Editing a nanobody against a Rap1a immunity protein

The target is a Rap1a immunity protein domain-containing protein from Oxalicibacterium flavum.

Target sequence: MQMLLVGSFNTFALDGNYYHNVCNAKDAREGICVGFINGFMNGVSAQAYLTKQQKFFCLPEHVTTLQLIDLFKKQLRDEPQIRHLPSEVLFGGLLKDTFPCR

Starting nanobody binder, numbered sequentially along the chain: QVQLQESGGGLVQPGGSLRLSCAASGSVGRLDIMGWYRQDPGKGRELVALIFYDGTPLYAGSVKGRFTISRDNAKNTVYLEMSSLKPEDTAVYYCNAVQSIAKGRFASFWGQGTQVTVSS

Here is the predicted structure of the unmutated complex.
Amino acid sequence: MQMLLVGSFNTFALDGNYYHNVCNAKDAREGICVGFINGFMNGVSAQAYLTKQQKFFCLPEHVTTLQLIDLFKKQLRDEPQIRHLPSEVLFGGLLKDTFPCR
Amino acid sequence: QVQLQESGGGLVQPGGSLRLSCAASGSVGRLDIMGWYRQDPGKGRELVALIFYDGTPLYAGSVKGRFTISRDNAKNTVYLEMSSLKPEDTAVYYCNAVQSIAKGRFASFWGQGTQVTVSS
């Protein structure tokens, strides 16, 4: 039986270099960034629900997709030495650091 | 401050096995993520496998089931057991380590690479 994790989290993943490019693009490629953020959030929520595990991070109410994109773009801009890591590892780590569960 | 030294590369026939090692030395604190990347001439580096400090591994799809990553935290060493090797696994293999140095801040270190050649 296949466990649903965040969809791109358990296999090959595009890295921080890829998303640094597409999240800063001034064209339709920005939609790839939005899709990644939303897909990641939906996958983590589904995995937590299905496994009854404590959430990996805890978003405050009303945090928006745009806010999350801005945080991800900042990480990718400010920490270029880790852009080679899979995007889910980068974004998941960012969320855990920024929005820890008590 | 942290130096990474790979070893264990070489020439092997298809279907063969190799074990890569990478030892960290210097001002080594906790290495949160260690891993292996590989690179063909003229191409970018691609992820092979990562391993977190707690031993949880992550594999690229192309190597899952054939390669096993492990680490010895007491020796600050990461290993890659490669089996069922194919000609497309031919590459320079690079060790990488990532260390949290403060909240939201990281250091990243690379080894010099070790050649793996799978010759038909």

All structures and binding changes here are computed predictions, not laboratory measurements.

Trial 1. The binder's F106, in CDR3, rests against target I82 and hydrogen-bonds through its backbone to target E79 and Q81. Does F to H at position 106 make a better predicted binder than the starting design? Result: Yes, it does. Histidine keeps those contacts while also touching and hydrogen-bonding to E79. A polar ring probably suits this acidic neighbor better than a hydrocarbon one. This design becomes the reference, the best so far.

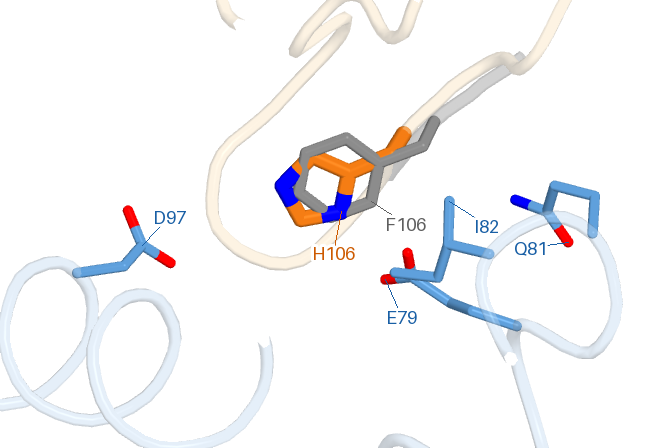
F to H at position 106 near target E79, Q81, I82 and D97, with the old side chain gray, the new one orange and target residues blue. Only one of the repeated predictions is pictured each time, with dashes for its possible hydrogen bonds; only those that persist from model to model count as bonds in the text.

Trial 2. The binder's Y59, in CDR2, only grazes target F9. Would Y to F at position 59 change predicted binding relative to the reference? Result: No, essentially not. Phenylalanine makes no lasting target contact, and the missing hydroxyl apparently contributed little. The reference stays.

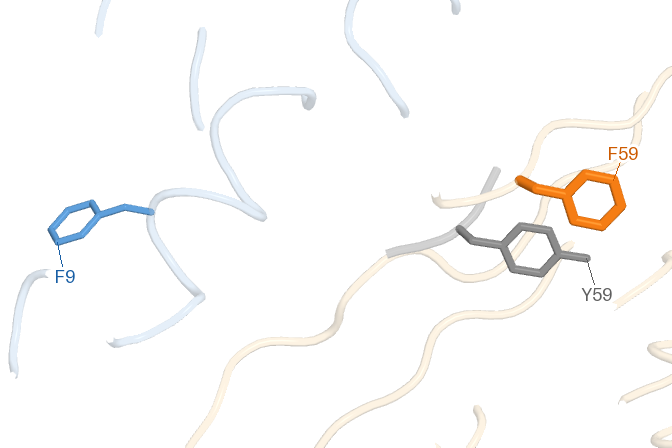
Y to F at position 59, with target F9.

Trial 3. The binder's L58, also in CDR2, lies against target F9. If we introduce L to T at position 58, does predicted binding go down? Result: No, it holds about steady. The smaller, more polar threonine has no persistent partner on the target, so the F9 contact seems dispensable. The edit is not kept.

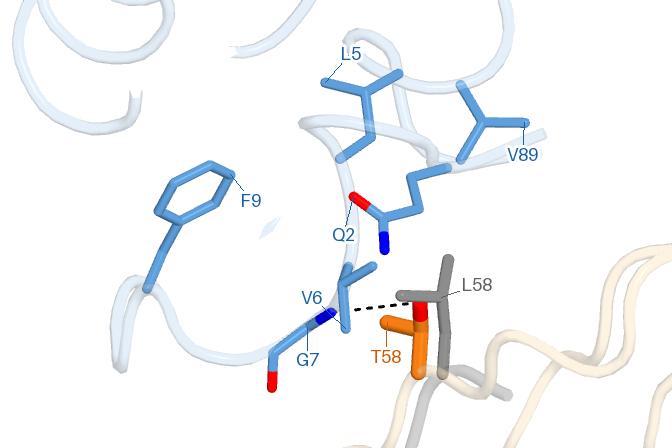
L to T at position 58, with target residues including V6, F9 and V89.

Trial 4. The binder's S108, in CDR3, touches target Q81 and hydrogen-bonds to its backbone. Is predicted binding up, down or flat after S to P at position 108? Result: Down, by a lot. The binder can no longer be placed reliably on the target. Proline cannot donate a hydrogen bond and constrains the backbone, and either could be responsible. The reference stays.

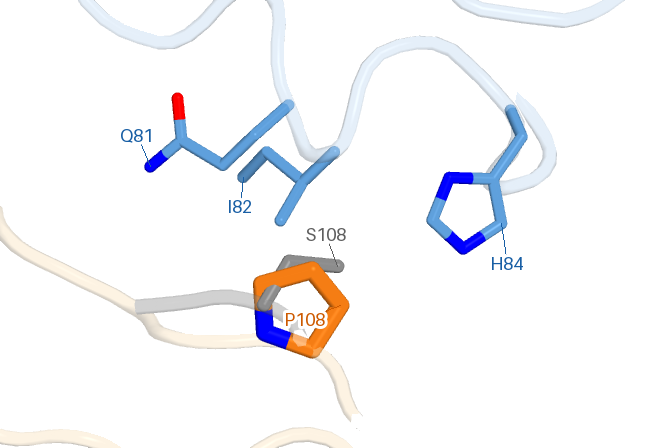
S to P at position 108, with target Q81, I82 and H84.

Trial 5. The reference still has L58 against target F9. Does L to F at position 58 weaken predicted binding? Result: No, it strengthens it. Phenylalanine settles against target P86 instead, and binder I33 gains contact with target L85. Aromatic rings stack well on proline, which may help seat the binder on this hydrophobic stretch. This design becomes the reference.

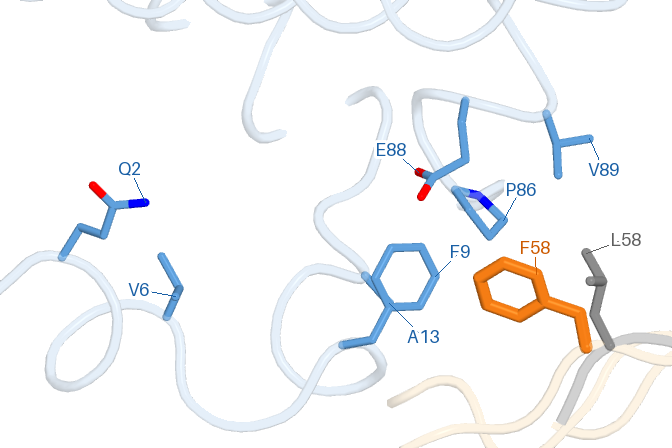
L to F at position 58, with target residues including F9, P86, E88 and V89.

Trial 6. Binder S108 hydrogen-bonds to the backbone of target Q81. Does S to G at position 108 make a better predicted binder? Result: No, a far worse one. Glycine merely brushes Q81, the hydrogen bond disappears, and binder I33 loses target L85. Since glycine adds no bulk, the likely cause is the missing hydroxyl or a looser backbone. Serine stays.

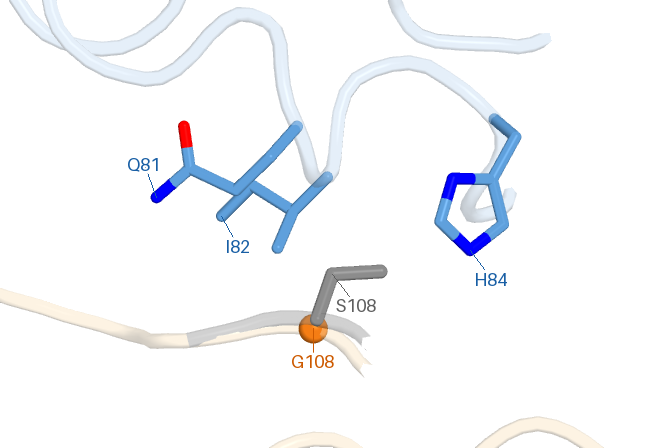
S to G at position 108, with target Q81, I82 and H84.

Trial 7. In the binder's CDR3, G104 lightly touches target E79 and D97, while S108 bonds to target Q81. Would G to N at position 104, with S to L at position 108, change predicted binding? Result: Yes, it becomes much weaker. The binder shifts, with N104 hydrogen-bonding to target T98 and L108 lying against target H84. Binder L50 and F52 find new contacts, but binder I33 and L50 lose target L85, and binder Y37 loses its bond to the H84 backbone. Losing serine is a plausible cause, though the edits are not separated. Neither is kept.

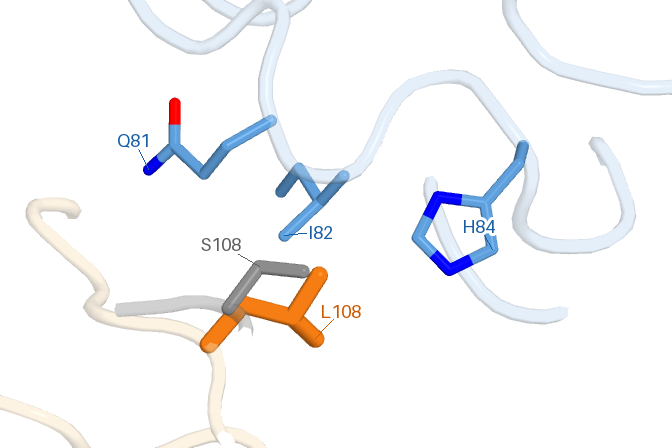
S to L at position 108, one of the paired edits, with target Q81, I82 and H84.

Trial 8. Binder F58 rests on target P86, and binder S108 bonds to target Q81. If we introduce F to R at position 58 and S to G at position 108, does predicted binding go down? Result: Yes, it drops sharply. No dependable binding arrangement emerges. The glycine edit is very costly alone in trial 6, so this says little about arginine. The reference stays.

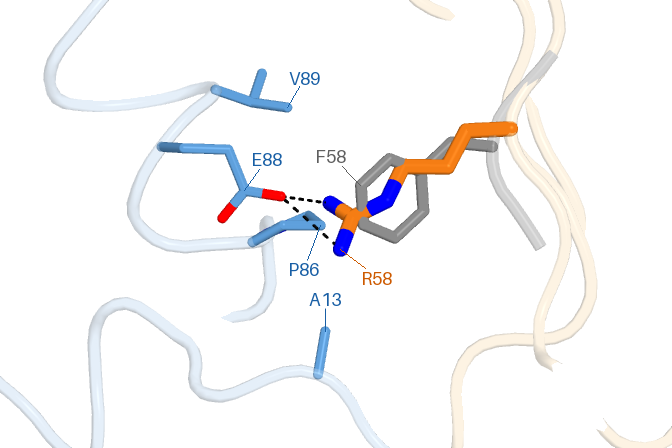
F to R at position 58, one of the paired edits, with target A13, P86, E88 and V89.

Trial 9. The binder's V98, in CDR3, nestles against target I82 and L85. Is predicted binding up, down or flat after V to F at position 98? Result: Far down. The binder's placement becomes uncertain. Both side chains are hydrophobic, so the likely problem is size: a ring may not fit where valine does. Valine stays.

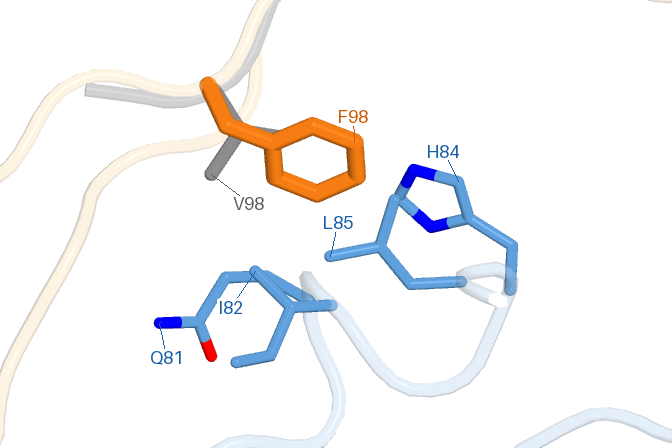
V to F at position 98, overlaid on the earlier design's pose, with target Q81, I82, H84 and L85.

Trial 10. The binder's K103, in CDR3, makes only glancing contact with target D97. Does K to T at position 103 weaken predicted binding? Result: Yes, it does. Threonine has no stable target contact, the binder shifts, and its L50 loses target L85. Lysine's positive charge may attract D97 even without close contact, though the contacts do not fully explain the result. The edit is dropped.

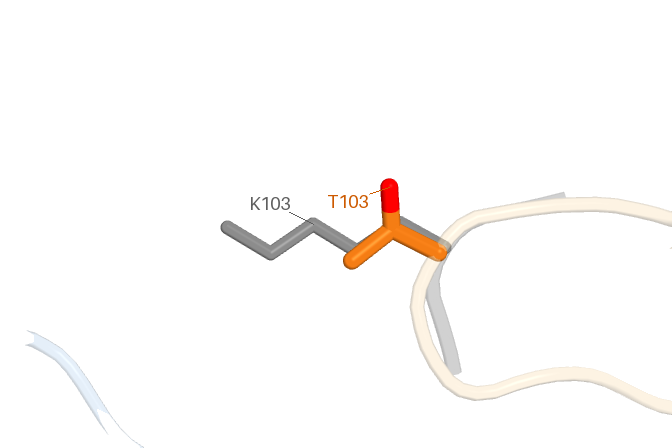
K to T at position 103, with the old binder overlaid on the new pose and no target residue close enough to draw.

Trial 11. Binder S108 still touches target Q81 and bonds to its backbone. Does S to Q at position 108 make a better predicted binder? Result: No, a much worse one. The model finds no convincing placement. Glutamine can donate hydrogen bonds, so polarity alone seems insufficient, and serine's short reach probably matters. The reference stays.

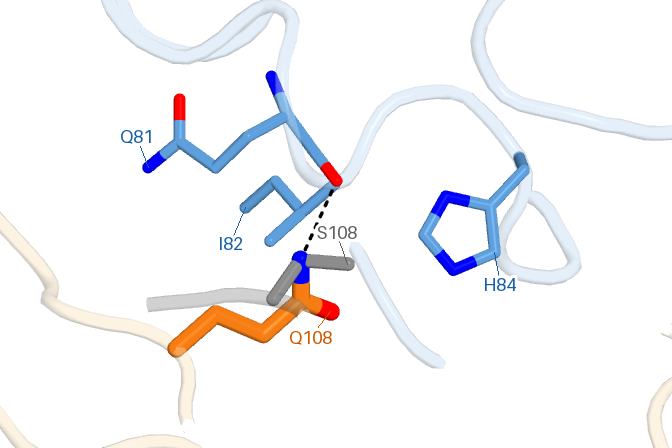
S to Q at position 108, with target Q81, I82 and H84.

Trial 12. The binder's S100, in CDR3, has no lasting target contact, and its G104 skims target E79 and D97. Would S to R at position 100, with G to L at position 104, change predicted binding? Result: Yes, it becomes stronger. R100 touches D97 and forms a salt bridge with it, while L104 leans on D97 and hydrogen-bonds to it through the binder's backbone. Charge pairing and added contact could both help, but this trial cannot divide the credit. Both edits enter the reference.

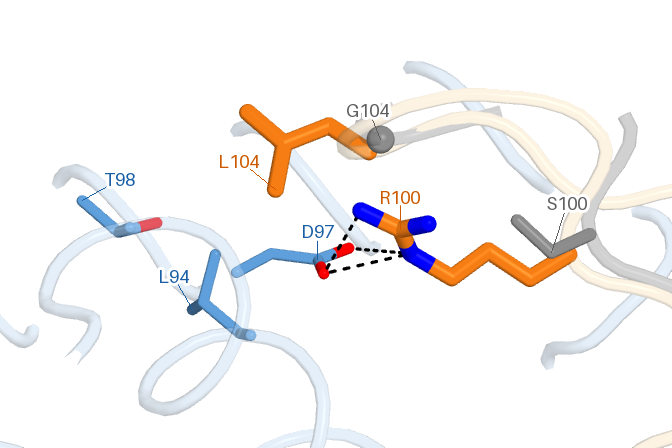
S to R at position 100 and G to L at position 104, with target L94, D97 and T98.

Trial 13. Binder K103 now lies against target D97, and binder H106 contacts target E79, Q81 and I82. If we introduce K to R at position 103 and H to F at position 106, does predicted binding go down? Result: Yes, it drops. R103 gains hydrogen bonds to the backbone of target D97 and T98, but F106 lacks histidine's side-chain bond to E79. Binder F58 also loses a contact the reference makes with target E88. Undoing trial 1 may explain the drop, although arginine's own effect is unknown. Neither edit is kept.

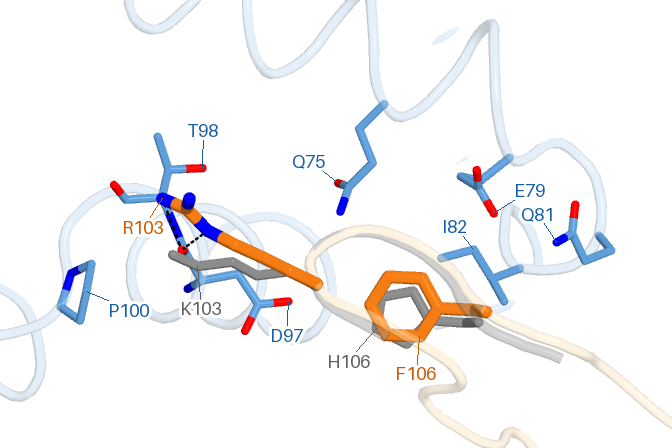
K to R at position 103 and H to F at position 106, with target residues including E79, Q81, I82, D97 and T98.

Trial 14. Binder S108 retains its bond to the target Q81 backbone. Is predicted binding up, down or flat after S to R at position 108? Result: Steeply down. No trustworthy complex emerges. Like glutamine, arginine is probably too long to reproduce serine's close hydrogen bond. The reference stays.

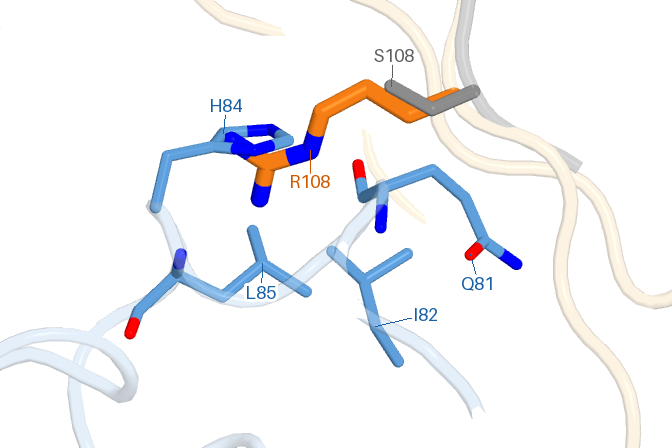
S to R at position 108, overlaid on the earlier design's pose, with target Q81, I82, H84 and L85.

Trial 15. Binder F58 touches target P86 and E88, and binder S108 bonds to target Q81. Does F to L at position 58, with S to L at position 108, weaken predicted binding? Result: Yes, severely. The binder has no reliable placement. Earlier designs tolerate L58, which casts suspicion on L108, though neither edit is isolated here. Both are dropped.

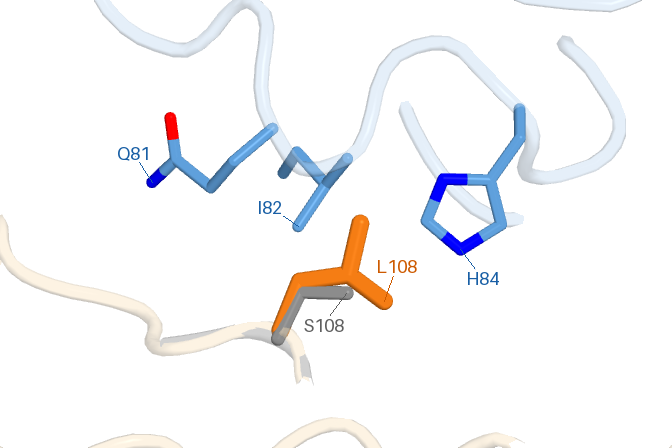
S to L at position 108, one of the paired edits, overlaid on the earlier design's pose, with target Q81, I82 and H84.

Trial 16. Binder R100 forms a salt bridge with target D97. Does R to S at position 100 make a better predicted binder? Result: No, a worse one. Serine makes no sustained target contact. Because L104 remains, this isolates a contribution from arginine, probably through charge pairing. The reference stays.

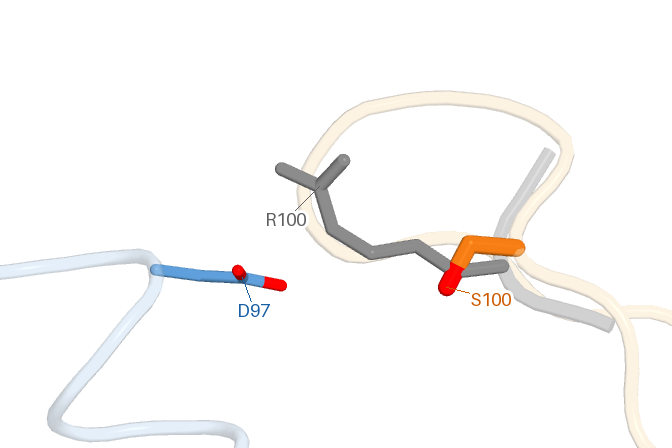
R to S at position 100, with target D97.

The best design overall comes from trial 12 and is predicted to bind far better than the start, with a confidently modelled interface. It carries L to F at position 58, S to R at 100, G to L at 104 and F to H at 106.

Final sequence: QVQLQESGGGLVQPGGSLRLSCAASGSVGRLDIMGWYRQDPGKGRELVALIFYDGTPFYAGSVKGRFTISRDNAKNTVYLEMSSLKPEDTAVYYCNAVQRIAKLRHASFWGQGTQVTVSS

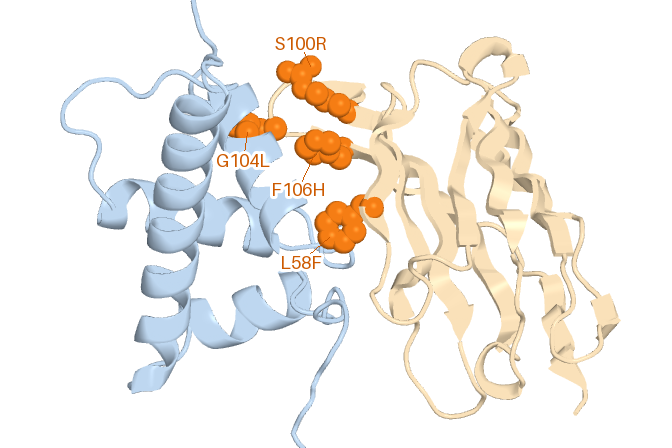
The final complex, with the target pale blue, the binder pale orange and side chains that differ from the start as orange spheres.

The predictions favor a binder that closely fits the target loop from E79 to P86. There they prefer serine at binder position 108 for the Q81 backbone, a compact hydrophobic residue at 98 against I82 and L85, a polar ring at 106 for E79, and an aromatic ring at 58 against P86. Binder Y37, N96 and W110 surround target H84, while binder I33, L47, L50 and F52 cover target L85, P86 and V89, though none of these binder positions is varied.

Near target D97, the predictions favor positive charge, with arginine at binder position 100 and lysine retained at 103. Binder L104 also contacts D97, but its separate value is untested. They argue against replacing binder S108, putting a bulky ring at 98, or using short uncharged residues at 100 or 103, and they show little to gain from light contact with target F9.